Researcher: The DUF86 domain-containing protein from Methanosarcina acetivorans offers a helical surface where greasy side chains sit among many acidic ones. A binder has to bury oily surface there without stranding the target's charges. The starting point is a nanobody, and I'd like to take its mutations one mutant at a time.
Target sequence: MRQEVIDKLELLEGYIAVLKDLQQYSFEEIEQNYVLRGAVERYLQISLECMLDIGEIIISMEKIKRPQSYKEIFRTLGENGILPETFARKIEPAVGFRNILVHMYAKVEVDKLYEKLQNGIEDMEDFIEYVARFLAERED
Starting nanobody: EVQLVESGGGLVQAGESLRLSCAASGSTARAYFMGWYRQPPGKQREGVAAIFRSGLAIYAESVKGRFAISKANAKNTVYLQMNSLRPEDTAVYYCKVFIGFQTYWGQGTQVTVSS

Modeller: Every structure and binding result we discuss comes from a structure prediction model, not a laboratory measurement. The starting nanobody is the first parent, and a mutant replaces it only if it is predicted to bind better.

Researcher: First, Y32L in CDR1 with F101R in CDR3. Does the binder become less sticky toward the target?

Modeller: Yes, much less sticky, by prediction. In the parent, Y32 lies against the target's G14 and A17, and F101 against G14 and Y15. The mutant has no reliable modelled placement, so its new contacts can't be read. Putting a charge where F101 met an aromatic neighbour may hurt, but the two mutations aren't separated. The parent stays.

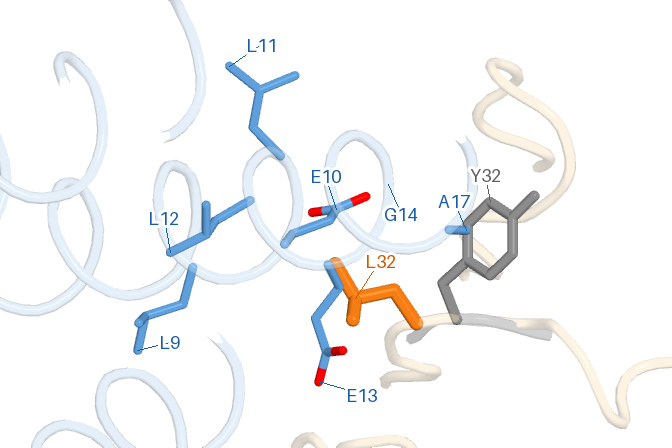
Y32L, laid onto the parent's pose, near target residues L9, E10, E13, G14 and A17; old side chain gray, new one orange, target residues blue. These views use one predicted model apiece and draw its polar contacts as dashes; the text follows the consensus of the predictions, so the two can differ.

Researcher: Next, R53Q in CDR2 with F98Y in CDR3. Does this pair damage binding?

Modeller: It does; predicted binding suffers badly. The parent's R53 packs on the target's E13 and bonds to it through its backbone, though the target's K20 is close by with the same charge. F98 packs on the target's E10. One plausible cost is that glutamine gives up the positive charge beside E13. F98Y changed too, so the blame is shared, and the parent stays.

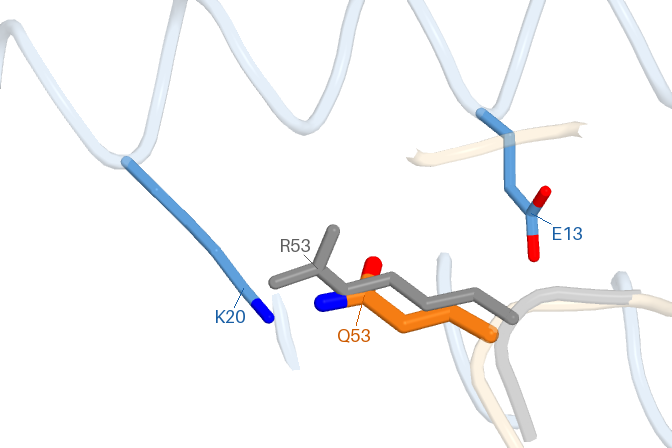
R53Q near target residues E13 and K20.

Researcher: Would L56M in CDR2 plus F101D in CDR3 strengthen the grip?

Modeller: No, the computed grip weakens greatly. L56 covers the target's A132 and R133, while F101 rests on G14 and Y15. Methionine is still oily, so the acid replacing F101 is the more drastic change, though that is only an inference from a double mutant. The parent is unchanged.

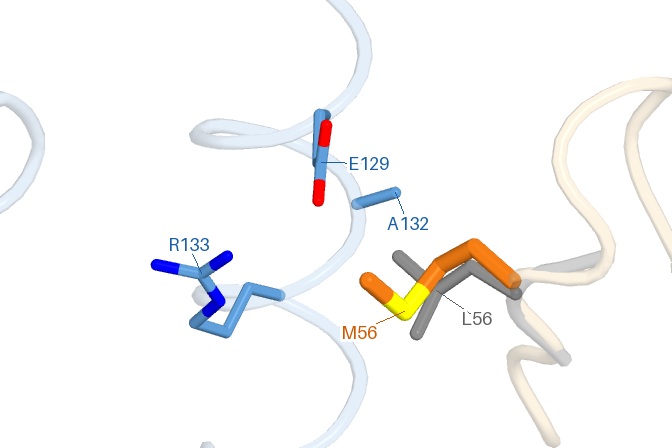
L56M near target residues E129, A132 and R133.

Researcher: Is binding lower or higher after F33Y in CDR1 together with F101G in CDR3?

Modeller: Lower, by a large predicted margin. F33 packs on the target's I6 and E10. F101G removes the whole side chain that covered G14 and Y15, which probably costs buried surface. F33Y only adds a hydroxyl, but its share can't be isolated. We keep the parent.

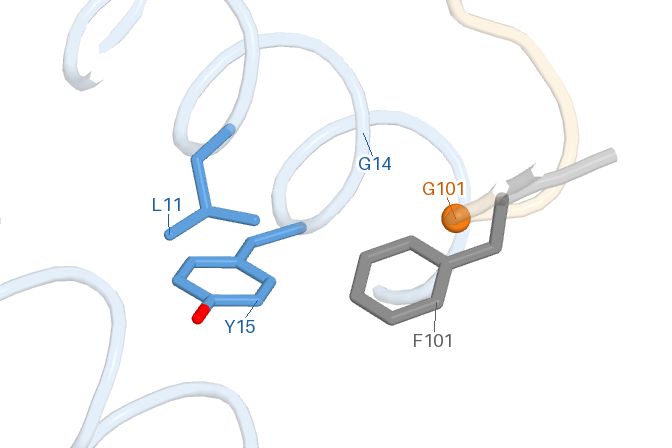
F101G, laid onto the parent's pose, near target residues L11, G14 and Y15.

Researcher: In short, what is the expected effect of F33W alone?

Modeller: Expected to diminish binding strongly. This single mutation keeps an aromatic ring facing the target's I6 and E10 but makes it larger. Perhaps the parent's surroundings lack room for it; with no dependable pose, the contacts can't confirm that. F33 stays.

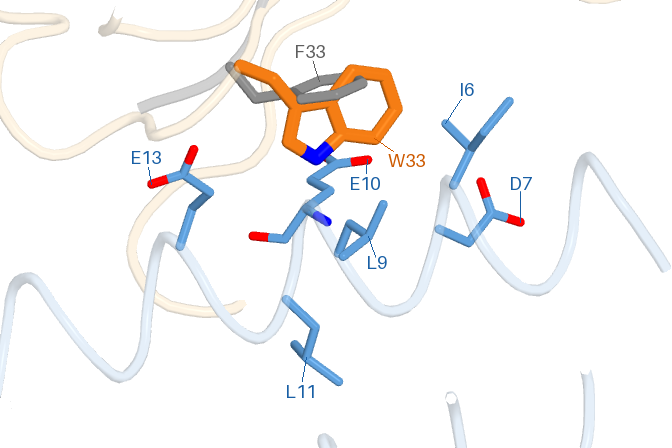
F33W, laid onto the parent's pose, near target residues I6, L9, E10 and E13.

Researcher: With Y59T in CDR2 and K96L in CDR3, does the binder become less sticky?

Modeller: Yes, less sticky in the prediction, and plainly so. K96 forms a salt bridge with the target's E10, which leucine cannot make. Y59 reaches the target's R2 through its backbone, so swapping its side chain need not remove that bond. Losing the salt bridge is the likelier cost, but the pair leaves this open. The parent stays.

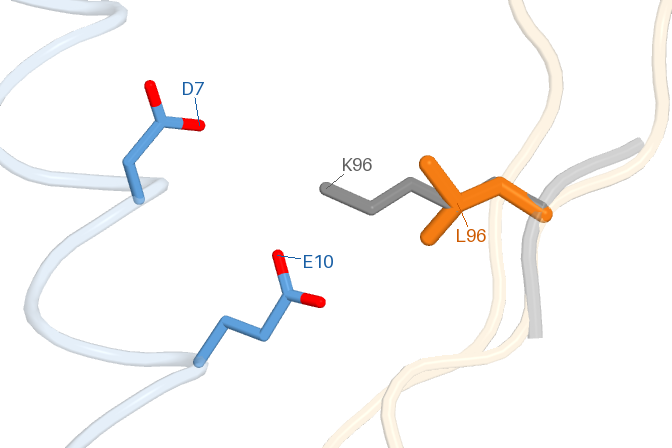
K96L, laid onto the parent's pose, near target residues D7 and E10.

Researcher: Does L56I in CDR2 with Q102R in CDR3 damage binding?

Modeller: It doesn't; predicted binding improves. I56 keeps the contacts with the target's A132 and R133 and adds E129, while Y32 now also packs on E13. Residue 102 has no steady target contact before or after. The gain fits a better-seated oily side chain at 56, though R102 can't be ruled out as a contributor. Both mutations carry forward in the new parent.

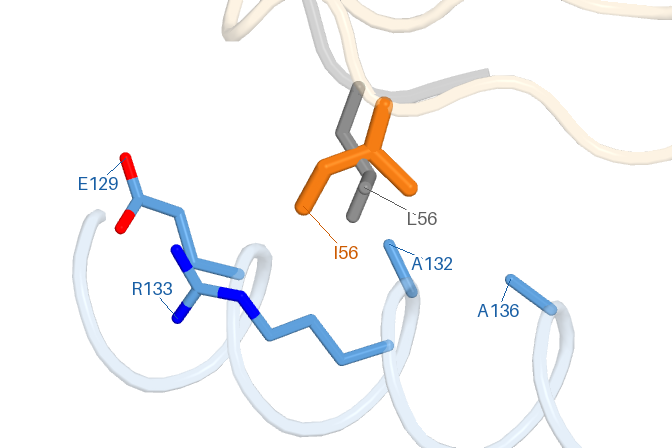
L56I near target residues E129, A132, R133 and A136.

Researcher: On that parent, would Y32E in CDR1 with F52W in CDR2 strengthen the grip?

Modeller: No, the modelled grip weakens greatly. Y32 touches the target's E13, G14 and A17; F52 packs on L9 and A132. Glutamate at 32 would bring a negative charge toward E13, a likely source of repulsion. F52W may matter as well, so neither takes sole blame. The parent holds.

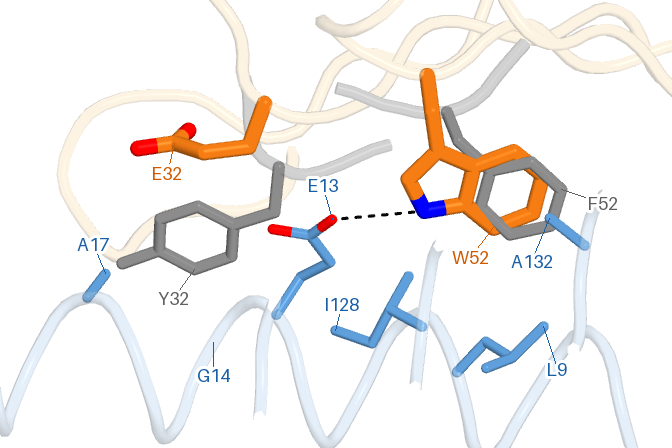
Y32E and F52W near target residues L9, E13, G14, A17 and A132.

Researcher: And Y32D with F52E, at the same two positions: is binding lower or higher?

Modeller: Lower, again by a wide predicted margin. Now both side chains are acidic: one faces E13, and the other replaces a ring that sat on the target's oily L9 and A132. Added negative charge on an already acidic surface is a reasonable explanation, though the pair isn't split. The parent remains.

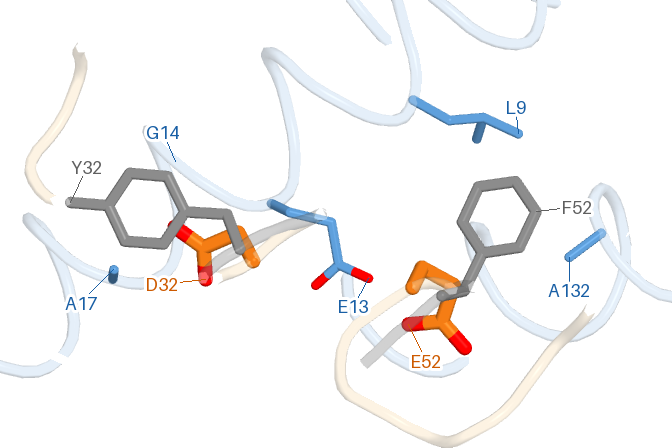
Y32D and F52E, laid onto the parent's pose, near target residues L9, E13, G14, A17 and A132.

Researcher: In short, what should I expect from F52H alone?

Modeller: Expected to enhance binding. H52 trades contact with the target's L9 and A132 for E129. F33 picks up L9 but loses I6, and Y32 lets go of G14 and A17. Histidine is polar and can carry positive charge, so it may suit acidic neighbours better than phenylalanine does. H52 joins I56 and R102 in the new parent.

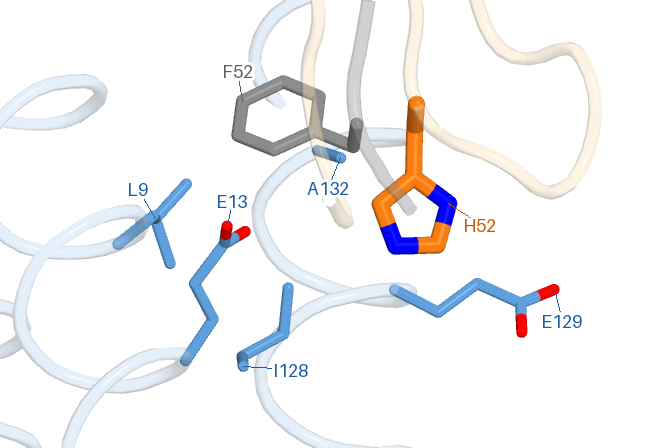
F52H near target residues L9, E13, I128, E129 and A132.

Researcher: Now Y32T with F33W, both in CDR1. Does the binder become less sticky?

Modeller: No, it is predicted to become stickier. Y32 gives up hydrogen bonds to the target's E13 and E125, and T32 simply packs on E13. W33 keeps L9 and E10 and adds A132, while R53 gains a salt bridge with E13. F33W failed on the original parent, so the smaller T32, the earlier H52 or both may make room for tryptophan. That is an inference; T32 was not tested alone. Both mutations enter the new parent.

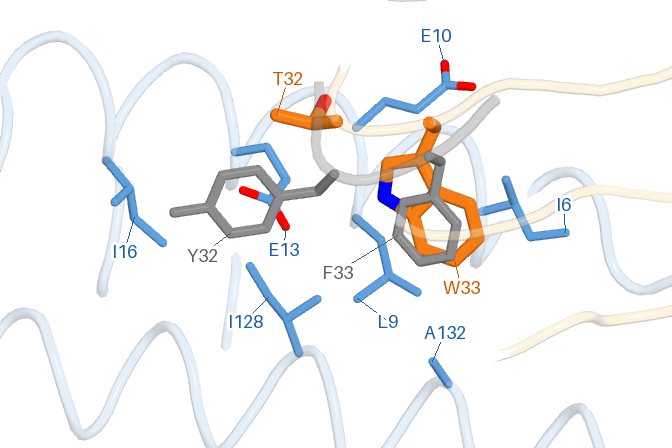
Y32T and F33W near target residues L9, E10, E13, I128 and A132.

Researcher: Does I56E in CDR2 damage binding to the target?

Modeller: It does; computed binding suffers badly. I56 packs on the target's E129, A132 and R133. Glutamate could in principle attract R133, but it also puts a negative charge near E129 and gives up oily contact with A132, which probably outweighs that. As a single mutation, it shows the acid itself is unfavourable here. I56 stays.

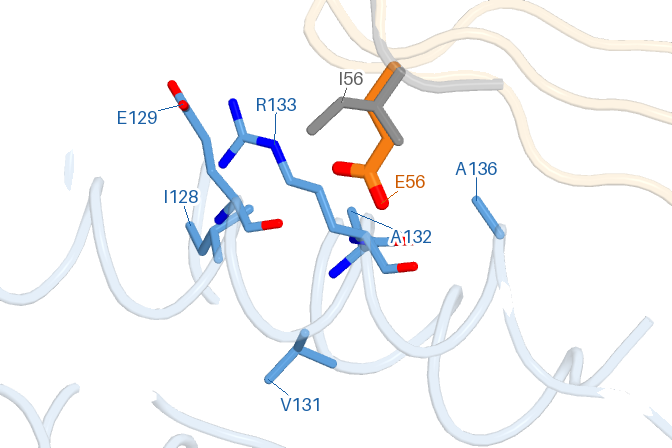
I56E, laid onto the parent's pose, near target residues E129, A132 and R133.

Researcher: Would W33F in CDR1 with Y59H in CDR2 strengthen the grip?

Modeller: No, the predicted grip weakens. F33 still packs on the target's L9 and E10 but loses A132, consistent with a smaller ring covering less. H59 regains a backbone hydrogen bond to R2, and F98 gains L11, yet these don't compensate. Y59H may contribute to the loss. The parent stays.

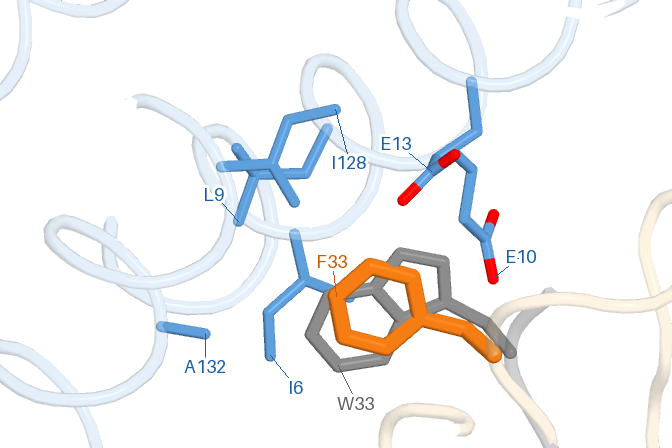
W33F near target residues L9, E10, E13 and A132.

Researcher: And W33M by itself: is binding lower or higher?

Modeller: Lower, in the prediction. M33 retains only E10 of the target's L9, E10 and A132. Methionine is oily but smaller and not aromatic, so it probably covers less surface. Here the mutation stands alone, so the loss belongs to it. W33 stays.

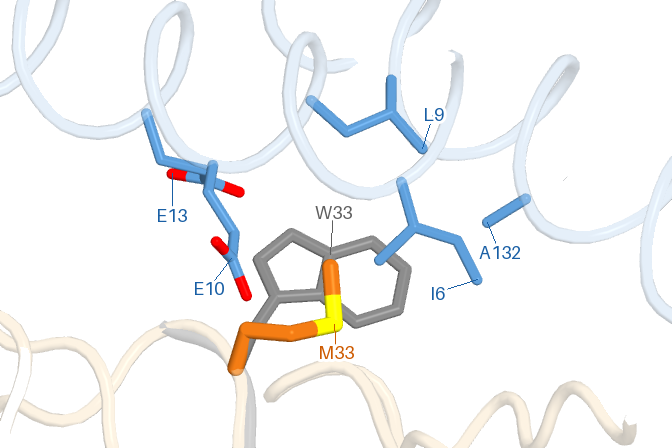
W33M near target residues L9, E10, E13 and A132.

Researcher: In short, what is the expected effect of A50I with I58F, both in CDR2?

Modeller: Expected to diminish binding strongly. I50 packs on the target's I6, and F58 keeps most of I58's contacts but loses M1. Elsewhere, W33 loses A132, Y37 its hydrogen bond to Q3, and K64 its bond to the backbone of R138. Extra bulk may shift the binder, though which mutation does so is unclear. The parent stays.

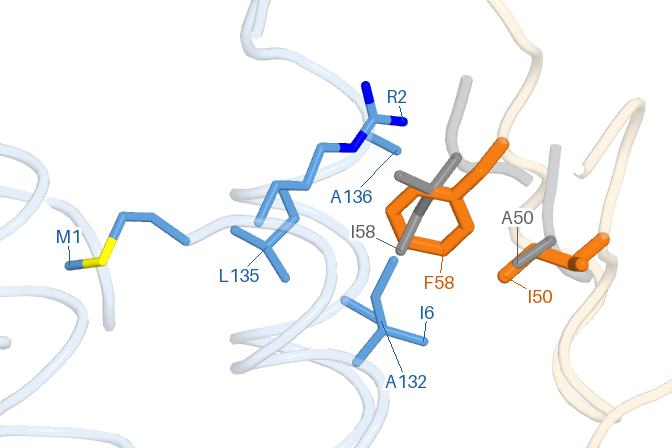
A50I and I58F near target residues M1, R2, I6, A132, L135 and A136.

Researcher: Which design is best overall, then?

Modeller: The parent carrying Y32T, F33W, F52H, L56I and Q102R, predicted to bind far better than the starting nanobody.
Final design: EVQLVESGGGLVQAGESLRLSCAASGSTARATWMGWYRQPPGKQREGVAAIHRSGIAIYAESVKGRFAISKANAKNTVYLQMNSLRPEDTAVYYCKVFIGFRTYWGQGTQVTVSS

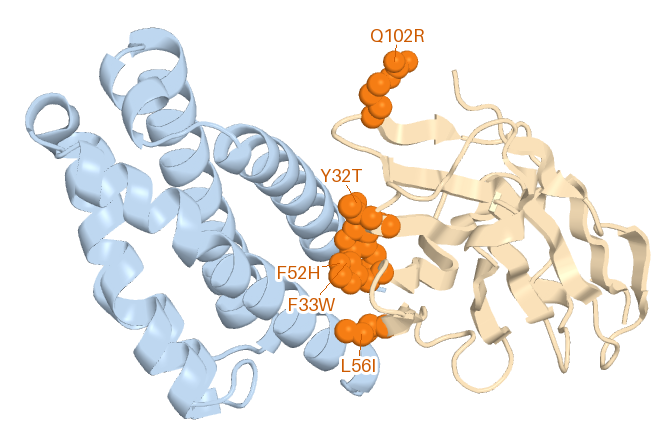
The whole final complex, target pale blue and binder pale orange, with the side chains that differ from the start shown as orange spheres.

Researcher: What does this target want from a binder?

Modeller: The predictions favor oily side chains that fit closely, with positive or polar groups facing the acids. At 33, tryptophan is favored over methionine, and apparently over phenylalanine, but only in the later background. Isoleucine suits 56, over A132 and R133, and 58, against I6, L135 and A136. Histidine suits 52, near E13 and I128. Threonine works at 32 alongside W33.

K96 pairs with E10, and R53 with E13 and E125; replacing either coincided with a loss, though always with a second change. F101 fills a pocket of L11, G14, Y15 and V18, and arginine, aspartate and glycine there all came with large losses, again in pairs.

What to avoid is added negative charge near E13 and E129, clearest for I56E, and probably extra bulk at 50 and 58. A larger ring isn't automatically better either: the same F33W mutation appears in both a losing and a winning mutant, so its neighbours matter.